Engineer: The target is L-rhamnose mutarotase from Microbacteriaceae: MTSRPTGETRVRRIAAVIGLPPENRDEYERLHREVWPAVLERIALSHIRNYSIYRHGDTLFSYFEYVGEDFEADMAAMASDPESQRWVSICHPLQRPFPERGEDEWWMRIDEVFHTD

The starting minibinder is: QPPVSFKPGMSRAELMAAILELARRYIREMNRGRRRRRRRRNRRRMSRIRLFLSHMSYAQLRALLQELIAAKTPEARRQLIREILRLINSFPI

The predicted pose of the binder on its target:
Amino acid sequence: MTSRPTGETRVRRIAAVIGLPPENRDEYERLHREVWPAVLERIALSHIRNYSIYRHGDTLFSYFEYVGEDFEADMAAMASDPESQRWVSICHPLQRPFPERGEDEWWMRIDEVFHTD
Amino acid sequence: QPPVSFKPGMSRAELMAAILELARRYIREMNRGRRRRRRRRNRRRMSRIRLFLSHMSYAQLRALLQELIAAKTPEARRQLIREILRLINSFPI
């Protein structure tokens, strides 16, 4: 297979959901108004862009795009980063994972049913 | 199976091998699904744990092995391994 003629970046789109109990809403949203600079830097270093989290009722919806070369390696680098671990240790107790999530999931991955560039 | 021990002066490779052996033992004990599906799932888990460890510093690897060995029950060790898997499968924020 010949190389592509364009400079288009391959984009992997990832969407997921998790519960957010009402008693934790204010704290969770407060934290995300000022995400730590080191966490934002780690996200960028792992080739994640267009990362958004939306809330409706007691459900958080996340979306991000991955534009790197090796998704598993970039996620592992993030998971092993001490500042990212500290951030996650604060956020995970505020969330309530769905019981029907996949094996080993925290956020439940959801299907993409439509996309346009 | 031989006990996994901490020895002063272990190399990075030895620390990783010891942690991976402990993870393998406890993931193997997770009995879910048919044997073939379980083996495939466990291989993916081990591969992800290896990548996670490959990004840790020497001090982090040493501390993690010490924590795993200091755990007083097999359940406490399993819980540590589940935590690693949770971190690896978490979203960034």
């Amino acid at each position: 297979m010949t190389s592509r003629p364009t400079g288009e970046t391959r984009v992997r789109r990832i969407a997921a959901v998790i519960g957010l109990p009402p008693e934790n809403r204010d704290e969770y949203e407060r934290l995300h108004r000022e995400v730590w600079p080191a966490v934002l830097e780690r996200i960028a270093l792992s080739h994640i862009r267009n990362y958004s989290i939306y809330r409706h009722g007691d459900t958080l919806f996340s979306y991000f795009e991955y534009v790197g070369e090796d998704f598993e390696a970039d996620m592992a680098a993030m998971a092993s980063d001490p500042e990212s671990q500290r951030w996650v240790s604060i956020c995970h107790p505020l969330q309530r994972p769905f019981p029907e999530r996949g094996e080993d999931e925290w956020w439940m991955r959801i299907d993409e049913v439509f996309h346009t560039d | 199976q031989p006990p996994v021990s901490f020895k002063p002066g272990m190399s990075r490779a030895e620390l990783m091998a010891a942690i991976l052996e402990l993870a393998r033992r406890y993931i193997r004990e997770m009995n879910r699904g048919r044997r073939r599906r379980r083996r495939r799932r466990n291989r993916r888990r081990m591969s992800r744990i290896r990548l996670f460890l490959s990004h840790m510093s020497y001090a982090q690897l040493r501390a993690l092995l010490q924590e795993l060995i200091a755990a007083k029950t097999p359940e406490a060790r399993r819980q540590l391994i589940r935590e690693i898997l949770r971190l690896i499968n978490s979203f960034p924020i």

Analyst: All structures and outcomes here come from comparing computed predictions, not from measurements.

Engineer: Suppose the binder carries Met56Lys. Is it predicted to become a poorer binder?

Analyst: Yes, a far poorer one. Met56, in a loop, only grazes the target's Ser80, yet with lysine the binder has no reliable placement. So small a contact does not explain the loss. The starting design remains the baseline.

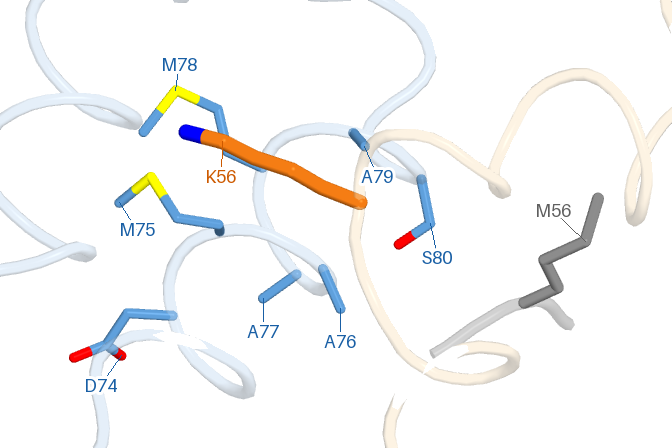
Met56Lys laid onto the earlier pose, with the old side chain gray, the new one orange and target residues Asp74 to Ser80 blue. Throughout, dashed lines are the polar contacts of just the one model drawn; only those that persist from model to model count as bonds in the text.

Engineer: Would Gln60Leu, in the binder's third helix, be expected to raise or lower binding?

Analyst: Neither; predicted binding is about unchanged, so the baseline stays. Glutamine brushes the target's Ser80 and Pro82, whereas leucine finds no lasting partner. Binder Leu87 also leaves target Val88. These contacts seem to count for little in this design.

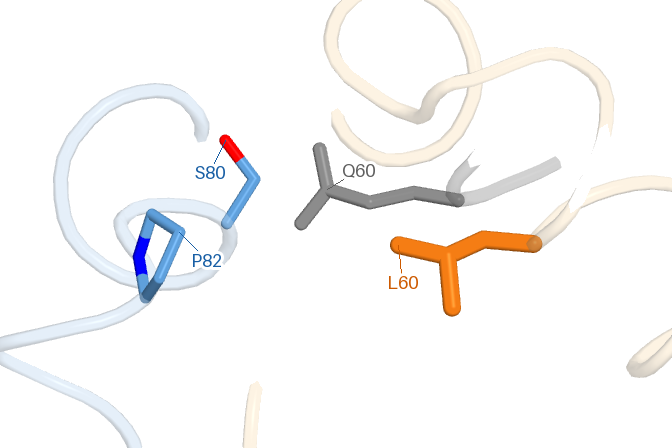
Gln60Leu beside target Ser80 and Pro82.

Engineer: Is complex formation favoured or disfavoured by Pro92His, in the binder's terminal loop?

Analyst: Strongly favoured in the prediction, and this becomes the baseline. Proline rests against the target's Ile43, Tyr51 and Met78. Histidine instead hydrogen-bonds to target Ser62 and lies against Phe64 and Trp107, suggesting that a polar ring suits this mix of hydroxyl and aromatic groups.

Its neighbours shift too. Binder Leu85 now meets target Asp104, and binder Ser90 touches target Glu105 and bonds to the backbone of Trp106. Meanwhile, binder Asn89 leaves target Asp104, and binder Phe91 leaves target Ile14 and Phe64. The gain may reflect this whole rearrangement.

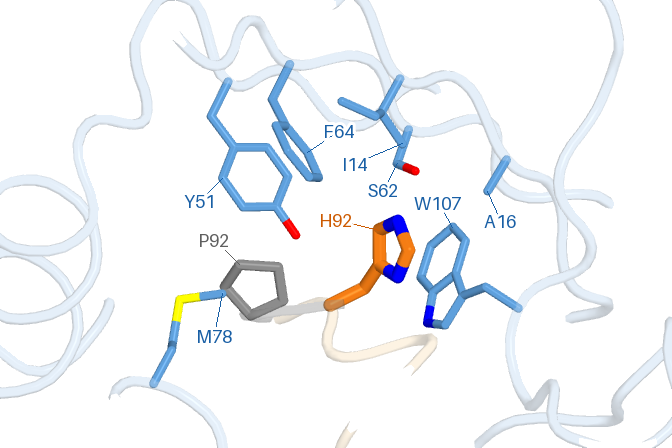
Pro92His among target Tyr51, Ser62, Phe64, Met78 and Trp107.

Engineer: Suppose Arg41Asn is added in the binder's second helix. Does predicted binding suffer?

Analyst: Yes, greatly, so arginine stays. It lies along the target's Glu103 and forms a salt bridge with it. The shorter, neutral asparagine hardly reaches that glutamate, so both length and positive charge probably matter.

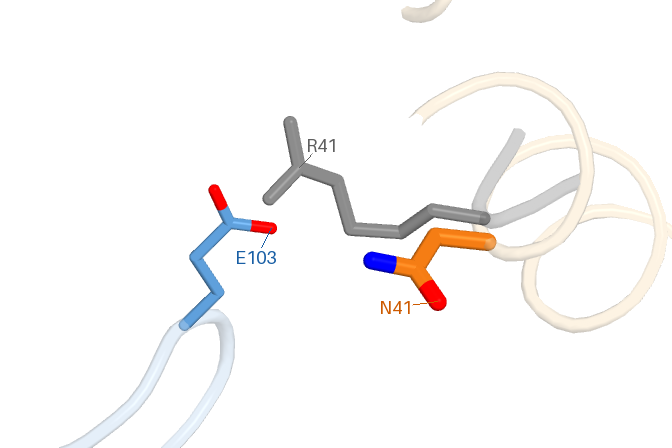
Arg41Asn beside target Glu103.

Engineer: Relative to the baseline, would Arg48Ala in the same helix raise or lower binding?

Analyst: Neither; it is expected to bind about as well, and the replacement is not kept. Arginine forms a salt bridge with target Glu72, while alanine makes no consistent contact. This bridge appears dispensable, perhaps because water competes well for both charges.

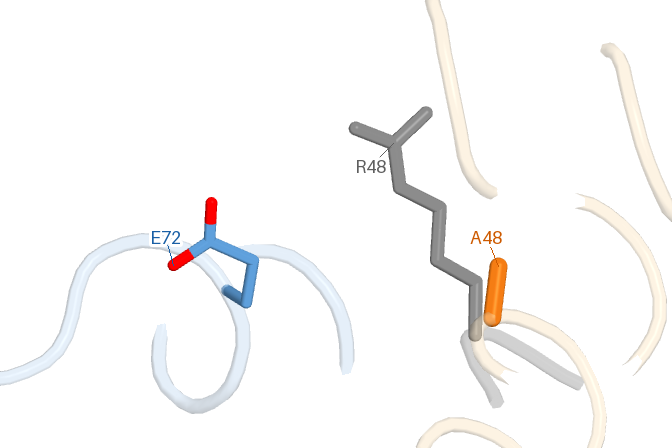
Arg48Ala beside target Glu72.

Engineer: Does Ser90Ile, in the binder's terminal loop, favour or disfavour the complex?

Analyst: It heavily disfavours the modelled complex and is dropped. Serine sits against target Glu105 and Trp106 and hydrogen-bonds to the backbones of Trp106 and Trp107. With isoleucine, no dependable bound arrangement emerges. A bulkier side chain without a hydroxyl probably cannot nestle against that backbone.

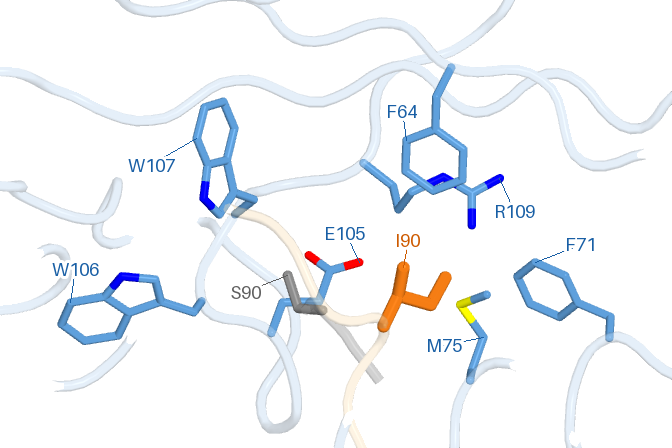
Ser90Ile with target Phe64, Glu105, Trp106 and Trp107.

Engineer: With Arg45Tyr in its second helix, would the design be a poorer binder?

Analyst: Yes, far poorer by prediction, and the baseline holds. Arginine pairs with both Glu103 and Asp104 of the target, whereas the tyrosine variant cannot be placed with confidence. A neutral ring presumably cannot stand in for a positive charge beside this acidic loop.

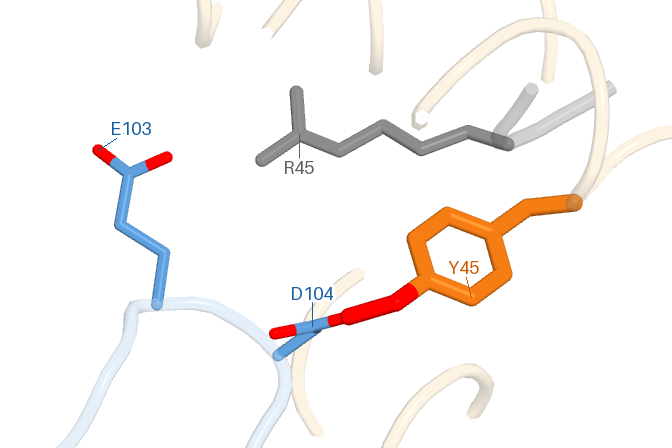
Arg45Tyr beside target Glu103 and Asp104.

Engineer: Should Leu85Phe, in the binder's fourth helix, raise or lower binding?

Analyst: Lower it sharply, the prediction says, so leucine stays. Both side chains rest against target Asp104, and the contacts do not explain the difference. The larger, flat ring may simply fit less well.

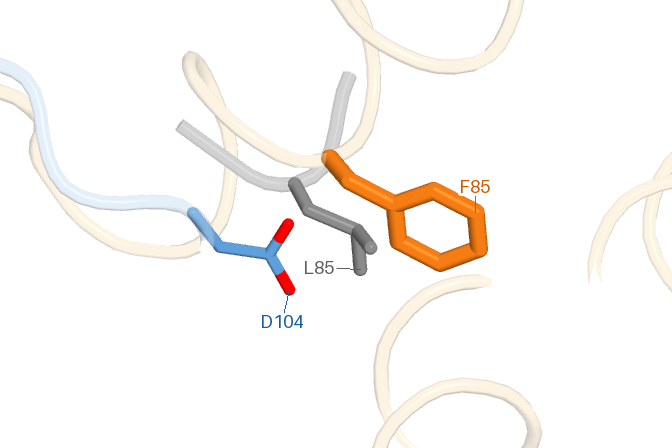
Leu85Phe beside target Asp104.

Engineer: Is complex formation favoured or disfavoured by Phe91Tyr, in the binder's terminal loop?

Analyst: It is predicted to be strongly disfavoured, and phenylalanine is retained. In the baseline, the ring touches target Met78, Ala79, Ser84 and Val88. Tyrosine keeps Met78 but otherwise moves to target Phe64, Phe71 and Met75. Binder Arg86 gains a hydrogen bond to the target's His92, and binder Asn89 gains one to the backbone of target Asp104. However, binder Ser90 loses its packing against target Glu105 and Trp106 and its bond to the Trp106 backbone. Accommodating one extra hydroxyl seems to unseat the loop.

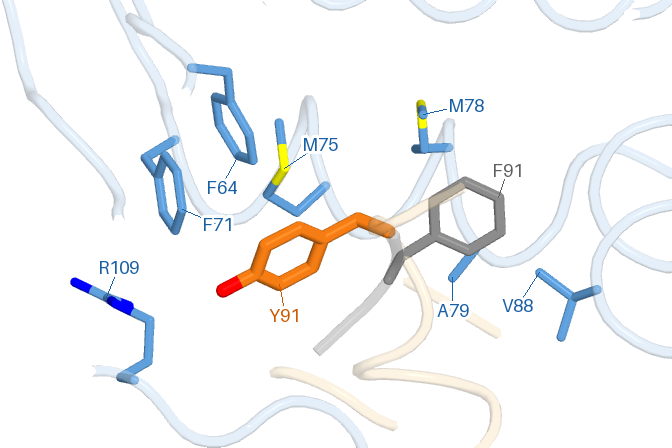
Phe91Tyr among target Phe64, Phe71, Met75, Met78, Ala79 and Val88.

Engineer: Suppose the fourth helix carries Leu87Trp. Is the binder expected to be weaker?

Analyst: Yes, much weaker in the prediction, so this is set aside. Leucine touches target Ala79, Gln85 and Val88, while tryptophan keeps only Gln85. Binder Asn89 gains a bond to the backbone of target Asp104, and binder Phe91 reaches target Phe64 and Phe71. But binder Gln60 and Ser90 lose their bonds to the target backbone at Ser80 and Trp106, respectively. The large ring probably pushes its neighbours out of position.

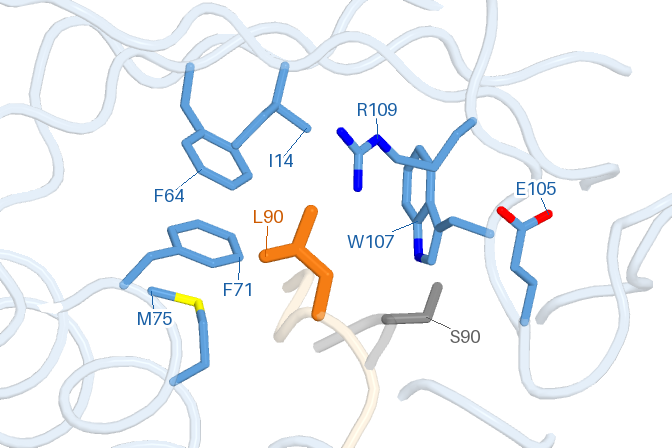
Leu87Trp with target Ala79, Gln85, Val88 and Ser89.

Engineer: Would Leu51Phe, in the binder's second helix, raise or lower binding?

Analyst: It lowers computed binding by a wide margin and is not kept. Either residue lies against target Glu72. Elsewhere, binder Asn89 picks up target Asp104, but binder Arg86 and Leu87 lose touch with target Trp106 and Gln85, respectively. The ring's shape may alter how the binder sits.

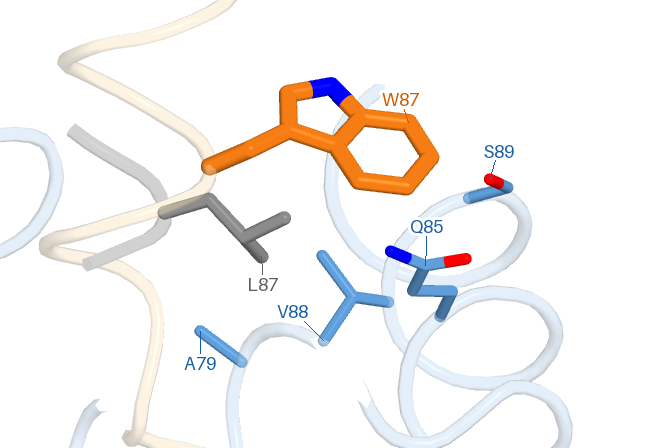
Leu87Trp with target Ala79, Gln85, Val88 and Ser89.

Engineer: Those last two trials come after Ser90Leu, in the binder's terminal loop, with the same baseline for all three. Does that replacement favour or disfavour the complex?

Analyst: It strongly disfavours the predicted complex, so serine stays. In place of serine's hydrogen bonds to the backbones of target Trp106 and Trp107, leucine gives no trustworthy placement. Two differently branched hydrophobic residues fare alike, suggesting that this position needs to be small and polar.

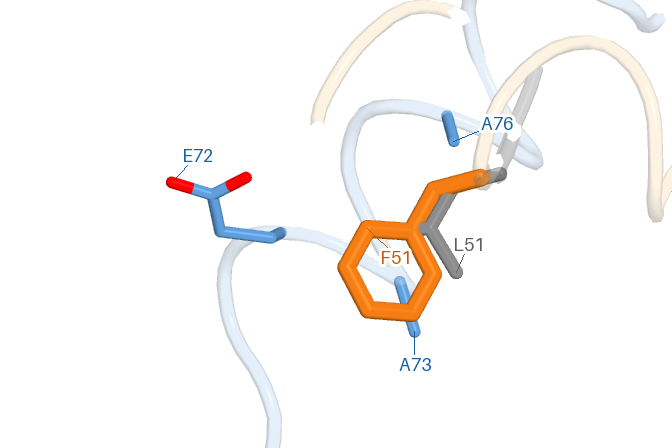
Leu51Phe beside target Glu72, Ala73 and Ala76.

Engineer: Suppose Leu85Gln is present in the fourth helix. Does the binder become poorer?

Analyst: Yes, it is predicted to be far poorer, and the baseline stands. Leucine leans on target Asp104, while glutamine leaves the binding arrangement uncertain. Together with the phenylalanine result, this suggests that leucine's shape and nonpolar character both matter, even beside an acidic residue.

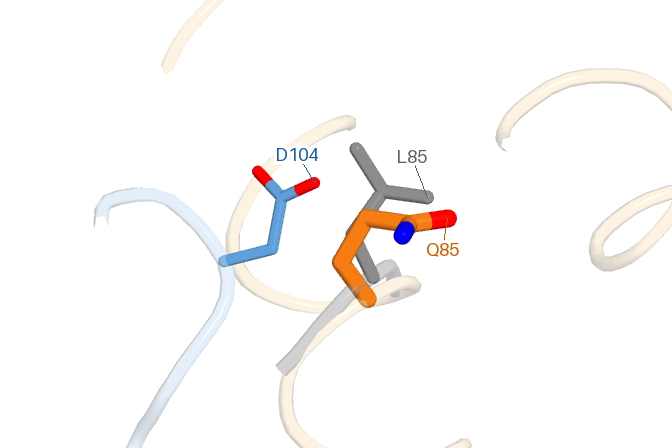
Leu85Gln laid onto the earlier pose, beside target Asp104.

Engineer: Would Arg82Gln, in the same helix, be expected to raise or lower binding?

Analyst: Neither; modelled binding stays about level, and the baseline is unchanged. Neither residue holds a persistent contact with the target, which probably explains why this charge can go at little cost.

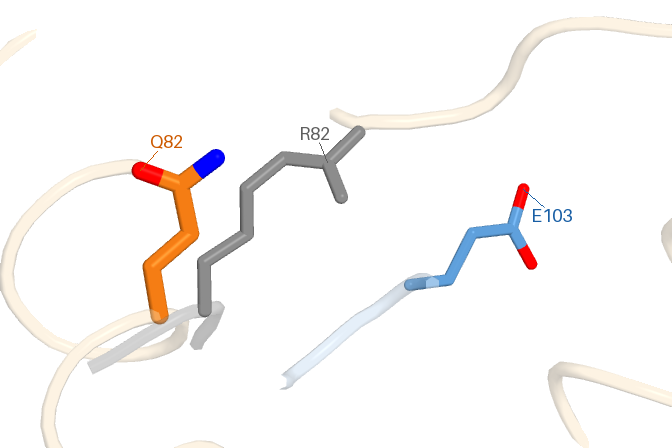
Arg82Gln with target Glu103.

Engineer: Is complex formation favoured or disfavoured by Leu51Gln, in the binder's second helix?

Analyst: Greatly disfavoured in the prediction, so leucine remains. It rests against target Glu72, whereas the glutamine variant finds no convincing position. Since an aromatic ring and a polar amide both do badly, a moderately sized aliphatic side chain seems to fit best.

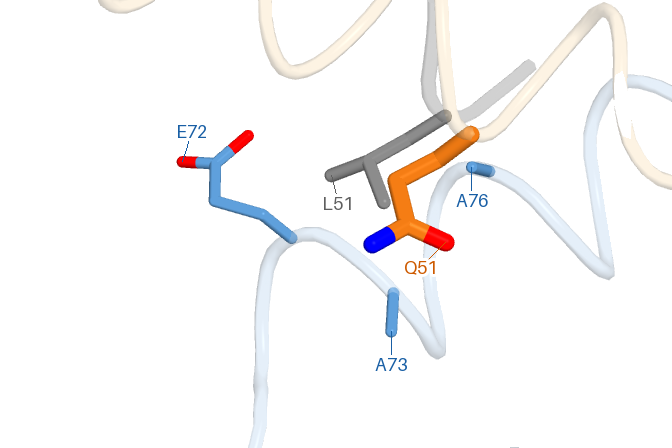
Leu51Gln beside target Glu72, Ala73 and Ala76.

Engineer: If that helix carries Arg45Trp, is the design a poorer binder?

Analyst: Yes, predicted binding is poorer, and arginine is kept. Tryptophan lies against target Glu103 and Asp104 and hydrogen-bonds to Asp104, but arginine's two salt bridges are gone. Target Asp104 also gains a salt bridge from binder Arg44 and a hydrogen bond from binder Asn89. This partial compensation may be why the loss is milder than with tyrosine.

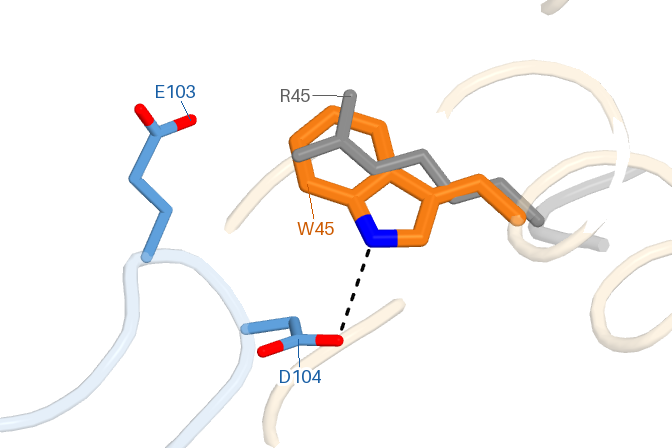
Arg45Trp beside target Glu103 and Asp104.

Engineer: Relative to the baseline, would His55Tyr in the binder's second helix raise or lower binding?

Analyst: Raise it, according to the prediction, so it joins Pro92His in the baseline. Histidine covers target Ala76 and Ala77, and tyrosine keeps both while reaching Ala73. These small side chains plausibly offer a shallow, nonpolar helix face that suits the larger ring.

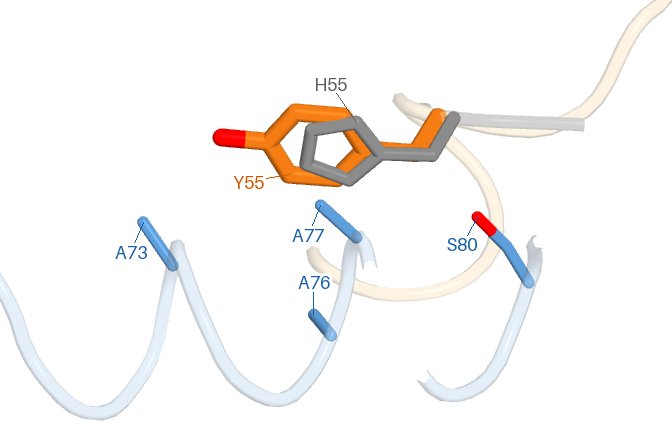
His55Tyr with target Ala73, Ala76, Ala77 and Ser80.

Engineer: Does Arg86Trp, in the binder's fourth helix, favour or disfavour the complex?

Analyst: It favours the computed complex and is carried forward. Arginine lies against target Asp104, Glu105 and Trp106, but close to the like charge of target Arg101. Tryptophan keeps that packing and adds a hydrogen bond to the backbone of target Glu105. Relief of repulsion and the new bond may both contribute.

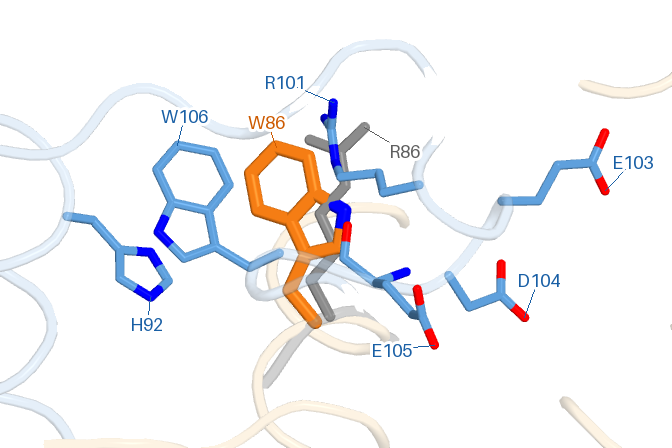
Arg86Trp with target Arg101, Asp104, Glu105 and Trp106.

Engineer: Which design is best overall?

Analyst: The one combining Pro92His, His55Tyr and Arg86Trp, predicted to bind far better than the start, with a confidently modelled interface: QPPVSFKPGMSRAELMAAILELARRYIREMNRGRRRRRRRRNRRRMSRIRLFLSYMSYAQLRALLQELIAAKTPEARRQLIREILWLINSFHI

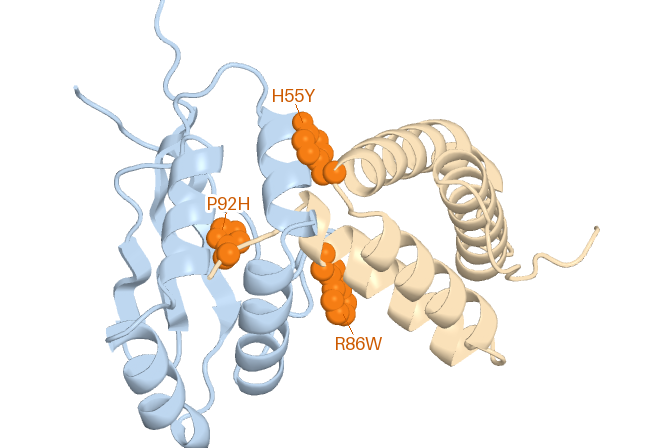
The final complex, with the target pale blue, the binder pale orange and the side chains that differ from the start as orange spheres.

Engineer: What does this target want from a binder?

Analyst: The predictions favour a closely fitted terminal loop on the binder: small, polar Ser90 against the target backbone, Phe91 without an added hydroxyl, and His92 bonding to target Ser62. Binder Ile93, never varied, adds packing and backbone hydrogen bonds with target His32, Tyr51 and Trp87.

On the binder's helices, they favour arginines at 41 and 45 facing target Glu103 and Asp104, leucines at 51, 85 and 87, tyrosine at 55 over the target's alanines, and neutral tryptophan at 86 near target Arg101. Binder positions 48, 60 and 82 tolerate the replacements tried.

They argue against removing the charge at binder positions 41 or 45, enlarging 87 or 90, putting phenylalanine or glutamine at 51 or 85, and placing lysine at 56.